Seventeen candidates for an antibody Fv against an S4 domain protein

The target is an RNA-binding S4 domain-containing protein from Spirochaetota, and the sequence used here may be one domain of it.

Target sequence: MRIDKFLKISLIFKTRSSGDKLIDDNRVFINNKPTKSSSTVKIGDTILIITTDKKTTYQVKQILEKNVSKELAKTMYEIINEESNEF

Starting antibody Fv, heavy and light variable domains: VH: QVQLVQSGAEVKKPGASVKVSCKASGYTFRKYFMNWVRQAPGQGLEWMGWILAKVDYANYAQKVQGRVTMTADTSTSTAYMDLRSLRSDDTAVYYCARALSPKRPSTALVMAVWGQGTTVTVSS VL: DIVMTQTPLSLSVTPGQPASISCKSSQSLVDSDGNNYLYWYLQKPGQPPQLLIYEASKRFSGVPDRFSGSGSGTDFTLKISRVEAEDVGIYYCMQGLQGPVTFGQGTKVEIK

Here is the predicted structure of the unmutated complex.
């Protein structure tokens, strides 16, 4: 699944454009490598997202494509690390 | 013009540490990946890792994981590579190298601009 | 890790003649964007490496047009149409698709 679609369906980002903006800014890494919106993810991959506030590492647990409820979206990943950035 | 100027040669004993600096000029320092690559005498090139100052994040080659720290000082536009617990097989020329472009993943790890190299000799 | 294998490891060329260097990767270097994450560097005697070719076939700024890259997937070639004295050095291929970034062993090019 494309990373931009995954981030949207999993509700890690509310909109696709929010995810694309961070990807274009080199703030999203798949298995510790820089990404583009068309980069693919698979089960077991790690996704690191770095915002101004924090660094969060997600592990892909399952990939769901259609009719994904808010409850099901949370099952697509597990947060395996989160570090707060200081201002 | 884009330029990377590295610190001078170092001679160290086994078990010591070395910190190599790489001062950048002529571009927006924090936006580009800075790679570190080493070359043992008569040997090929070995990638050690990269740092991206914009996000304060570094990624290291597994062979040196745990012994290396890469940092960046945006106020001085200087990248640093600190290698600890030195062994004789760490004897090499150490290069910093800036990525080709700041954005595209296909060019973000491509080493386009290289420093002059820093010779580190580890001997008893 | 992606293993990069260069052939030959050494090449002696008469000035003005062509040269060809092969680079093979242990897995495909084509990503979902269709690009090949394969790069060529030249290290002249006593100098740091310099970028020649990026994305398998694109010449970096200032690289003479006698240098050309070709290939896709796992098999790549660097060609020098007419070798000049300034082309002497060690040529490396590199992959930038997966961490760790890896280089070939190098090909030493000499003038005979």
């Amino acid at each position: 699944m494309r990373i931009d679609k995954f981030l949207k369906i999993s509700l890690i980002f509310k909109t696709r454009s929010s995810g694309d903006k961070l990807i274009d800014d080199n703030r999203v890494f798949i298995n510790n490598k820089p990404t583009k919106s068309s980069s693919t993810v698979k089960i077991g991959d790690t996704i690191l997202i770095i915002t101004t506030d924090k660094k969060t590492t997600y592990q892909v647990k399952q990939i769901l494509e259609k009719n994904v409820s808010k409850e099901l979206a949370k099952t697509m990943y597990e947060i395996i690390n989160e570090e707060s950035n200081e201002f | 013009q884009v330029q990377l100027v590295q610190s001078g040669a170092e001679v160290k004993k086994p078990g010591a540490s070395v910190k190599v600096s790489c001062k950048a000029s002529g571009y927006t320092f924090r936006k580009y990946f800075m790679n570190w690559v080493r070359q043992a005498p008569g040997q090929g090139l070995e990638w050690m890792g990269w740092i991206l100052a914009k996000v304060d994040y570094a990624n290291y080659a597994q062979k040196v994981q745990g012994r290396v720290t890469m940092t960046a000082d945006t106020s001085t536009s200087t990248a640093y590579m600190d290698l600890r617990s030195l062994r004789s097989d760490d004897t090499a020329v150490y290069y910093c190298a800036r990525a080709l472009s700041p954005k595209r993943p296909s060019t973000a790890l491509v080493m386009a601009v290289w420093g002059q190299g820093t010779t580190v000799t580890v001997s008893s | 890790d992606i293993v990069m294998t260069q052939t030959p490891l050494s090449l002696s060329v008469t000035p003005g003649q062509p040269a060809s260097i092969s680079c093979k990767s242990s897995q495909s270097l084509v990503d979902s964007d269709g690009n090949n994450y394969l790069y060529w560097y030249l290290q002249k005697p006593g100098q740091p490496p310099q970028l020649l070719i990026y994305e398998a076939s694109k010449r970096f700024s200032g690289v003479p047009d006698r240098f050309s890259g070709s290939g896709s997937g796992t098999d790549f070639t660097l060609k020098i149409s007419r070798v000049e004295a300034e082309d002497v050095g060690i040529y490396y291929c590199m992959q930038g698709l997966q961490g760790p970034v890896t280089f070939g062993q190098g090909t030493k090019v000499e003038i005979k």

Every structure and every binding outcome described here is computed, and none has been measured. Residues are numbered sequentially along each chain.

The first candidate carries four mutations: heavy Asp56→Ser, heavy Tyr57→Lys, light Asp33→Gly and light Leu97→Tyr. Once they are made together, the interaction with the target is predicted to be undermined, and the starting design remains the baseline. The heavy positions lie in CDR-H2, the light ones in CDR-L1 and CDR-L3. Neither version has a reliably modelled placement on the target, so no contact can be compared. The set removes two acidic side chains and exchanges an aromatic ring for a charged chain at heavy 57. Any of these changes could matter, and the candidate does not separate them.

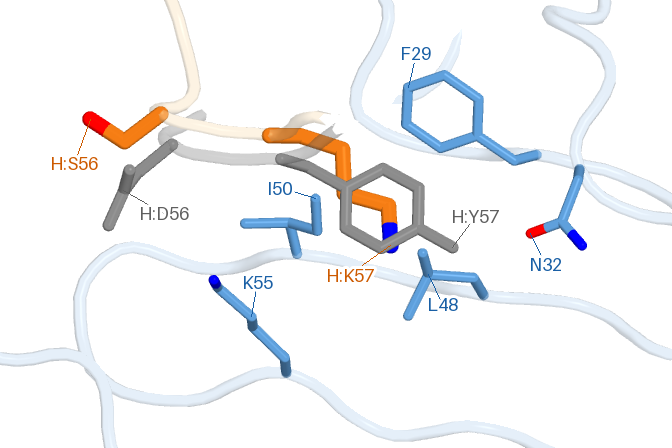
Close-up of heavy Tyr57→Lys and heavy Asp56→Ser, with the old side chains gray, the new ones orange and target residues Phe29, Asn32, Leu48, Ile50 and Lys55 blue. Throughout, dashed lines are the polar contacts of just the one model drawn; the text counts only contacts that most of the models share.

The next candidate has a single mutation, heavy Trp50→Gln in CDR-H2. With it, the antibody is predicted to underperform the baseline, so Trp50 is kept. The model cannot place either version with confidence, and the contacts of residue 50 are therefore unknown at this stage. The chemical change is large: a broad aromatic ring system gives way to a smaller, polar amide. A plausible inference is that the lost aromatic surface is what costs binding.

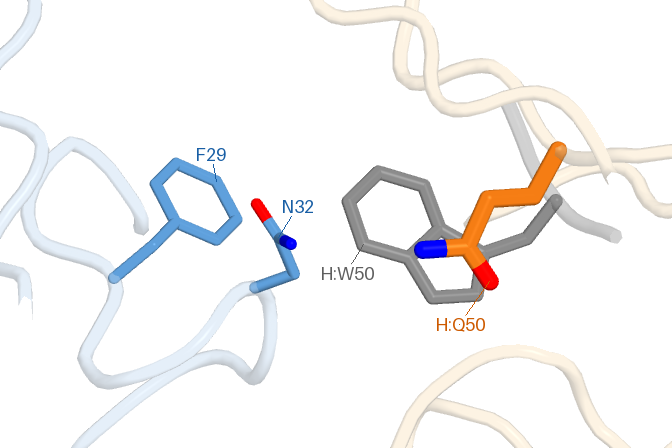
Close-up of heavy Trp50→Gln, with target residues Phe29 and Asn32.

Heavy Lys103→Arg, in CDR-H3, is tested alone. Binding is expected to stay level with the baseline, and the mutation is not carried forward. The pose is uncertain before and after, so the structure offers no explanation. Lysine and arginine are both long and positively charged, and this similarity probably accounts for the neutral result.

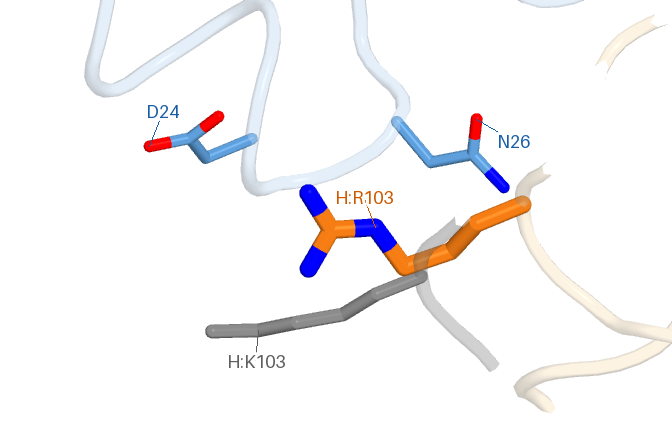
Close-up of heavy Lys103→Arg, with target residues Asp24 and Asn26.

Heavy Lys54→Met returns to CDR-H2. Its predicted binding outlook is negative, and the baseline keeps Lys54. No dependable pose shows what either side chain touches. Methionine has a similar reach but no charge, so the likely inference is that the positive charge of the lysine is useful here.

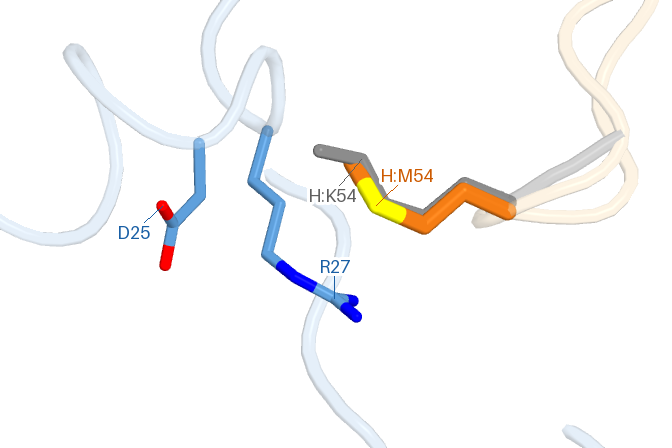
Close-up of heavy Lys54→Met, with target residues Asp25 and Arg27.

In CDR-H3, heavy Ala108→Gly removes a single methyl group. The interaction with the target is predicted to be undermined, and Ala108 stays. Here too the modelled placement is too uncertain to yield contacts. Glycine lacks a side chain and makes the backbone more flexible, so a less well-ordered loop is one possible reason.

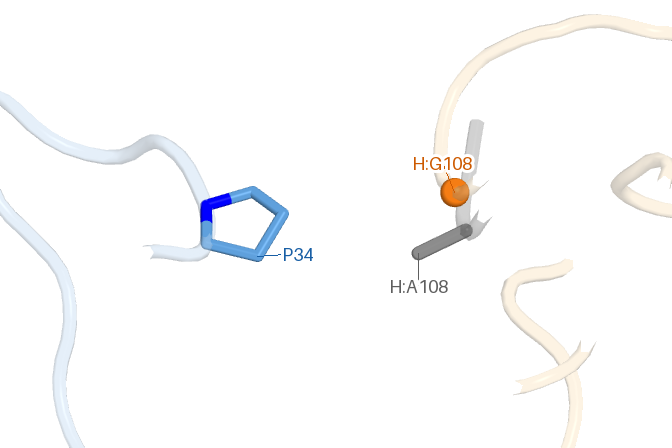
Close-up of heavy Ala108→Gly, with target residue Pro34.

Two CDR-H2 mutations are then combined, heavy Val55→Met and heavy Asn59→Thr. The pair is predicted to underperform the baseline and is set aside. Without a trusted pose, neither position can be assigned a contact. Methionine is longer and more flexible than valine, while threonine lacks the amide of asparagine. Either change might be responsible, and the pair cannot show which.

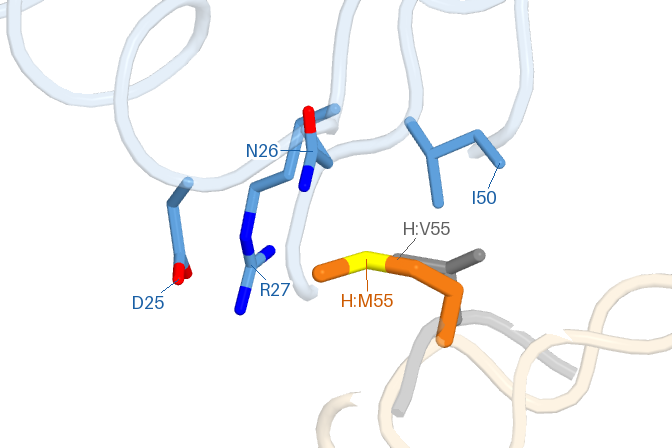
Close-up of heavy Val55→Met, with target residues Asp25, Asn26, Arg27 and Ile50.

Position 108 of the heavy chain is revisited with Ala108→Asn. Once this variant is considered, binding is expected to increase relative to the baseline, and Asn108 is carried forward. The modelled complex now shows a contact at this position: the Asn108 side chain lies against Pro34 of the target. Alanine had no reliable pose for comparison. The larger asparagine offers more surface and a polar amide, which probably helps the CDR-H3 loop engage the target.

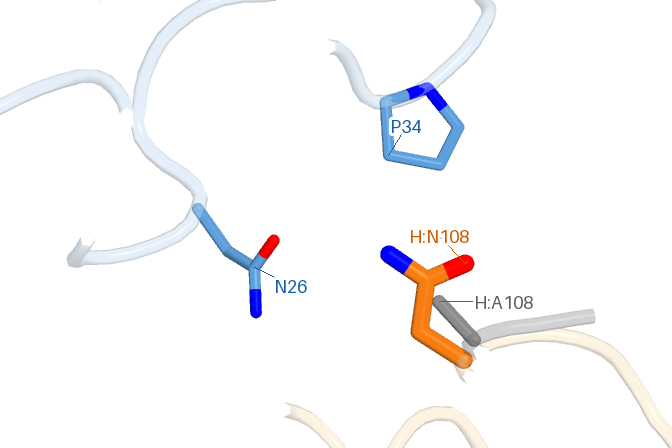
Close-up of heavy Ala108→Asn, with target residues Asn26 and Pro34.

With Asn108 in place, the next candidate adds heavy Arg104→Pro in CDR-H3. Its predicted binding outlook is positive, and Pro104 joins the baseline. Neither arginine nor proline makes a lasting contact with the target in these models. The visible gain is next door, where the side chain of heavy Lys103 hydrogen-bonds to the backbone of target Asp24. Proline restricts the backbone, so it may act indirectly by shaping the loop, although this remains an inference.

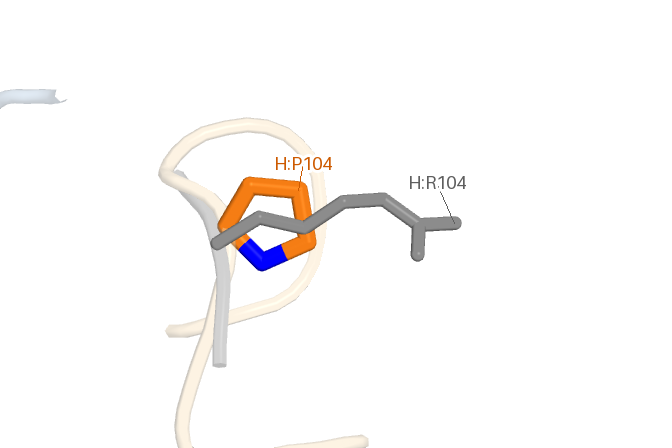
Close-up of heavy Arg104→Pro, where no target residue is close enough to be drawn.

Four mutations follow together: heavy Leu52→Asn, heavy Tyr57→His, heavy Pro105→Gly and light Asn35→Asp. The interaction is predicted to be strengthened, and all four enter the baseline. In CDR-H2, Leu52 made only a marginal contact with target Asn26, whereas the Asn52 side chain hydrogen-bonds to that residue's backbone. His57 still covers Phe29, Leu48 and Ile50, as Tyr57 did, but gives up a hydrogen bond to Asn32. In CDR-H3, Pro105 rested on Pro34, Thr35 and Lys36, while Gly105 forms a backbone-to-backbone hydrogen bond with Thr35. Light residue 35, in CDR-L1, trades a slight contact with Lys36 for none that lasts.

Elsewhere, heavy Trp50 now packs against Pro34, Pro104 against Asp24, and Asn108 hydrogen-bonds to Asn26. In exchange, the hydrogen bonds of heavy Lys54 and Lys103 to the backbones of Asp25 and Asp24 disappear, as does the contact of light Asp33 with Lys36. The better polar match at position 52 is a reasonable partial explanation, but the four effects are not isolated.

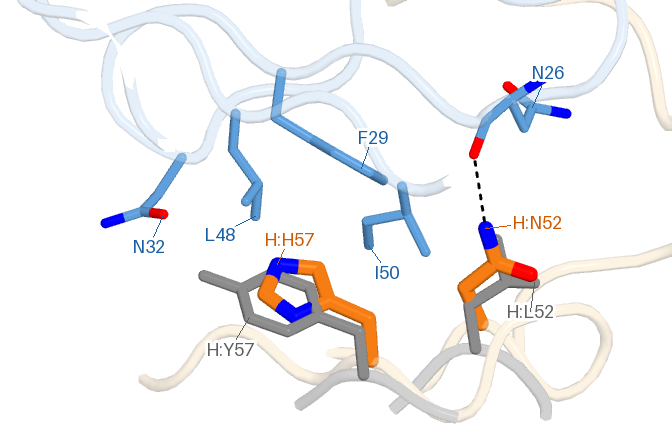
Close-up of heavy Tyr57→His and heavy Leu52→Asn, with target residues Asn26, Phe29, Asn32, Leu48 and Ile50.

Light Leu97→Arg, in CDR-L3, is assessed next. The antibody is predicted to underperform the baseline, and Leu97 is retained. Leu97 has no stable contact, whereas Arg97 hydrogen-bonds through its own backbone to target Lys33. The arginine side chain, however, sits near the like-charged lysine. Light Asp33 also gains a hydrogen bond to Ser38, and light Asp35 a salt bridge with Lys36. Repulsion between the positive charges may contribute, but the contacts gained point the other way and leave the result only partly explained.

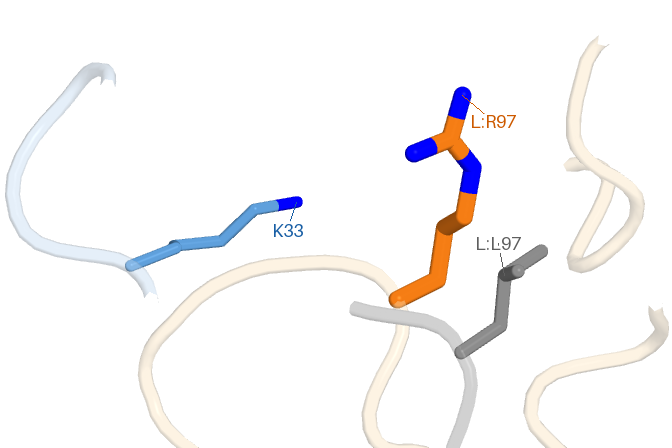
Close-up of light Leu97→Arg, with target residue Lys33.

Light Ser32→Lys changes CDR-L1. Binding is expected to decrease relative to the baseline, so Ser32 stays. Serine only grazes target Ser38, while the longer lysine reaches Thr40 and packs there. The same two light-chain gains appear, from Asp33 to Ser38 and from Asp35 to Lys36. A tentative reason is that a further positive charge suits poorly a region where the target already presents Lys33 and Lys36.

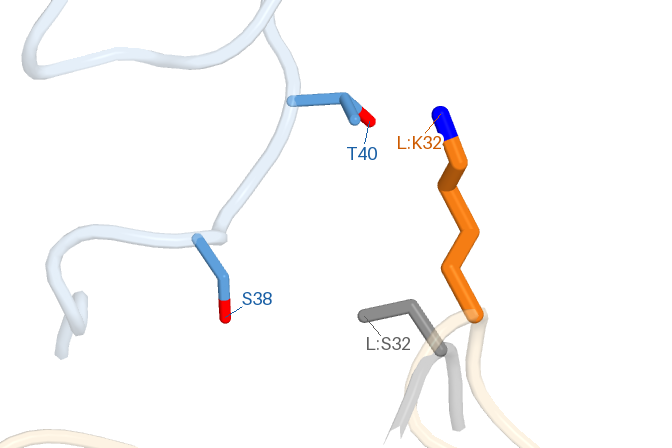
Close-up of light Ser32→Lys, with target residues Ser38 and Thr40.

The following candidate pairs heavy His57→Thr with heavy Gly105→Ala. Its predicted binding outlook is strongly negative, far below the baseline, and both mutations are dropped. In the baseline, His57 packs on Phe29, Leu48 and Ile50, and Gly105 shares a backbone hydrogen bond with Thr35. With the pair in place, the model no longer gives a dependable pose. Threonine is smaller than histidine and has no ring to cover the nonpolar patch, a likely contributor, but the share due to Ala105 is unknown.

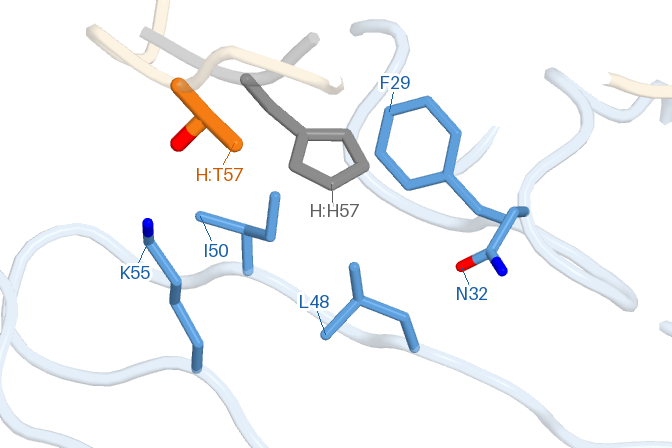
Close-up of heavy His57→Thr, with target residues Phe29, Asn32, Leu48, Ile50 and Lys55.

Heavy Phe33→Tyr in CDR-H1 is combined with light Val101→Ile in CDR-L3. The antibody is predicted to outperform the baseline, and both mutations are carried forward. Phe33 packs on target Asn26, Phe29 and Pro34; Tyr33 keeps Asn26 and Pro34 but leaves Phe29. Light residue 101 has no lasting contact in either form. Around them, heavy Val55 now packs on Phe29, and the side chains of light Ser32 and Asp33 hydrogen-bond to Ser38, the former to its backbone. The backbone bond of Gly105 with Thr35 and the packing of Asn108 on Pro34 are lost. Tyrosine keeps the aromatic ring and adds a polar hydroxyl, which may suit this mixed surface, though the pair does not show which mutation matters.

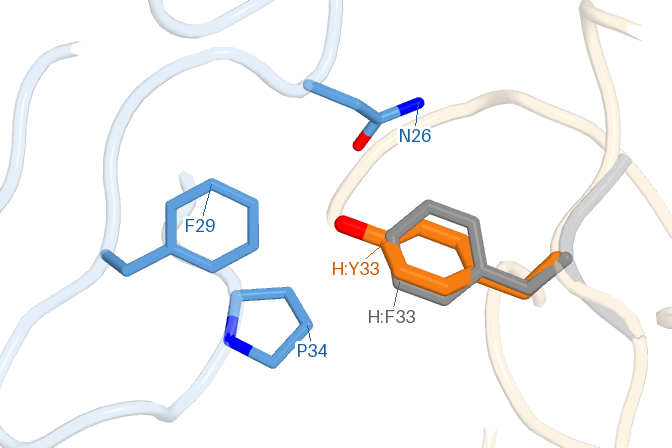
Close-up of heavy Phe33→Tyr, with target residues Asn26, Phe29 and Pro34.

Heavy Ala58→Ser, in CDR-H2, is a small change that adds a hydroxyl. The interaction is predicted to be preserved as in the baseline, and Ala58 is kept. Neither side chain holds a contact with the target, which fits the absence of any clear effect.

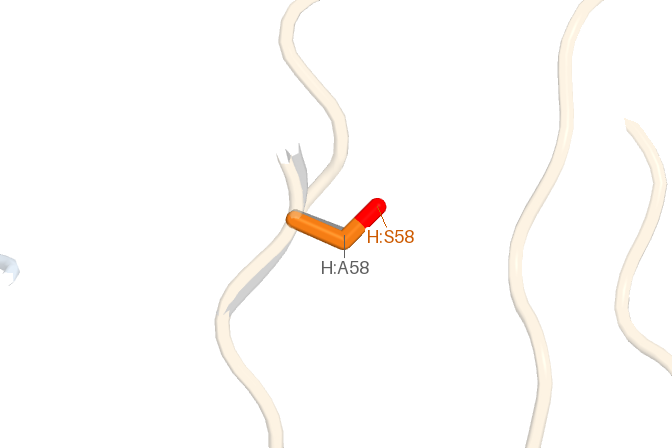
Close-up of heavy Ala58→Ser, where no target residue is close enough to be drawn.

Heavy Pro102→Ser alters CDR-H3. The antibody is predicted to underperform the baseline, and Pro102 remains. The backbone of residue 102 hydrogen-bonds to target Asn26 with either side chain, so the listed contact does not explain the loss. Serine leaves the backbone freer than proline does, and a less rigid loop is a possible cause.

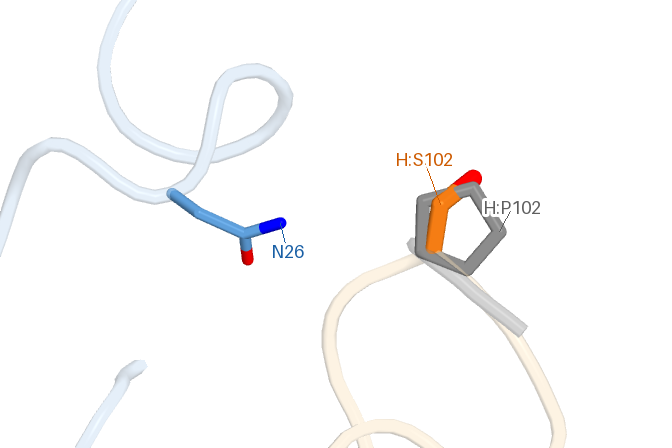
Close-up of heavy Pro102→Ser, with target residue Asn26.

Light Leu97→Arg is tried again, now alongside heavy Tyr33 and light Ile101. Binding is expected to stay level with the baseline, and Leu97 is kept. In this setting it is Leu97 whose backbone hydrogen-bonds to Lys33. Arg97 loses that bond and again sits close to the like-charged lysine, and light Ser32 loses its hydrogen bond to the backbone of Ser38. These losses would suggest weaker predicted binding, so the contacts do not account for the neutral outcome. The effect of Arg97 evidently depends on its surroundings.

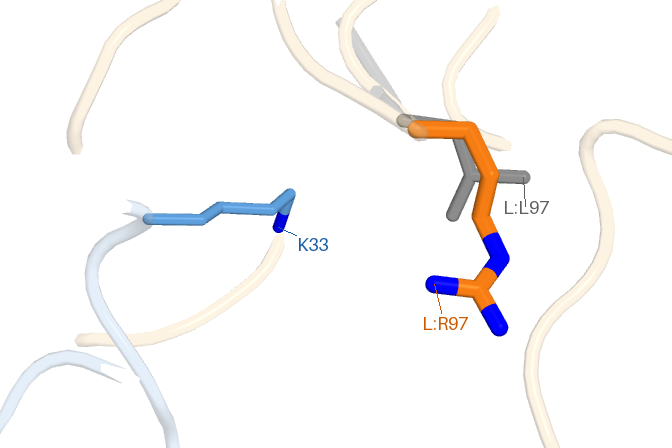
Close-up of light Leu97→Arg against the updated baseline, with target residue Lys33.

Heavy Ser106→Thr, in CDR-H3, is then joined to light Leu97→Arg. The predicted binding outlook is neutral, and neither mutation is adopted. Residue 106 makes no stable contact as serine or threonine. At light 97 the backbone bond to Lys33 is again replaced by a nearby like charge. Heavy Val55 also loses its packing on Phe29, and light Ser32 its bond to Ser38. As before, the lost contacts are not matched by a predicted loss of binding.

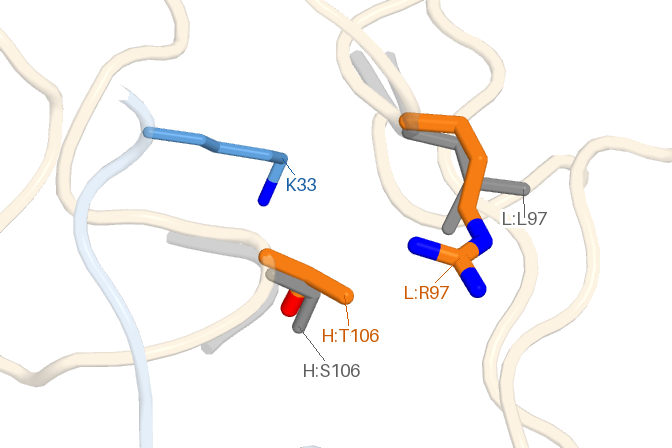
Close-up of light Leu97→Arg and heavy Ser106→Thr, with target residue Lys33.

The overall best is therefore the candidate that introduced heavy Tyr33 and light Ile101, on top of heavy Asn52, His57, Pro104, Gly105 and Asn108 and light Asp35. It is predicted to bind far better than the starting design, and its modelled interface is confident.

Final antibody Fv, heavy and light variable domains: VH: QVQLVQSGAEVKKPGASVKVSCKASGYTFRKYYMNWVRQAPGQGLEWMGWINAKVDHANYAQKVQGRVTMTADTSTSTAYMDLRSLRSDDTAVYYCARALSPKPGSTNLVMAVWGQGTTVTVSS VL: DIVMTQTPLSLSVTPGQPASISCKSSQSLVDSDGDNYLYWYLQKPGQPPQLLIYEASKRFSGVPDRFSGSGSGTDFTLKISRVEAEDVGIYYCMQGLQGPITFGQGTKVEIK

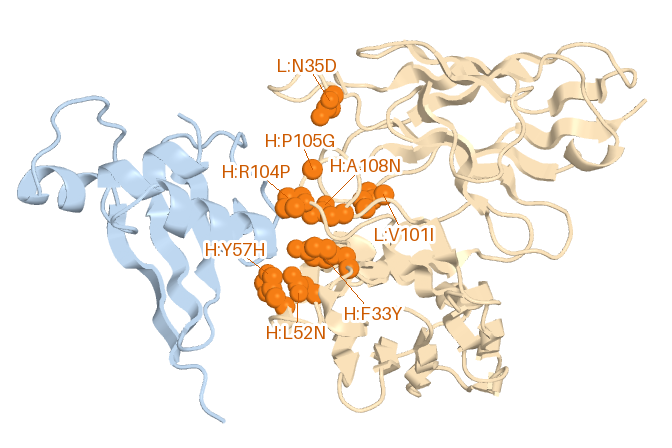
The whole final complex, with the target pale blue, the antibody pale orange and the side chains that differ from the start shown as orange spheres.

Taken together, the predictions favor a binder that covers the target's nonpolar patch, Phe29, Leu48 and Ile50, from CDR-H2. Heavy 57 calls for a ring: histidine packs there in the final model, and the lysine and threonine versions both fare worse, though always alongside other mutations. Heavy Val55 adds a compact nonpolar contact, and heavy Trp50, which packs on Phe29 and Pro34, should stay large and aromatic. An aromatic residue at heavy 33 suits Asn26 and Pro34, with tyrosine favored only as part of a pair.

Around Asn26 the target favors polar partners. Heavy Asn52 and Asn108 both hydrogen-bond to it, and at 108 asparagine is predicted to be better than alanine, and glycine worse. Prolines at heavy 102 and 104 are favored, perhaps for the loop shape they impose. Charge should be complementary: heavy Lys54 forms a salt bridge with Asp25, and light Asp31, Asp33 and Asp35 do so with Lys36. Light Ser32 is better left small and polar than changed to lysine.

The changes to avoid are those that strip the ring from heavy 50, the charge from heavy 54 or the side chain from heavy 108. Arginine at light 97 brings no predicted benefit in any setting tried, and its cost varies with the rest of the design.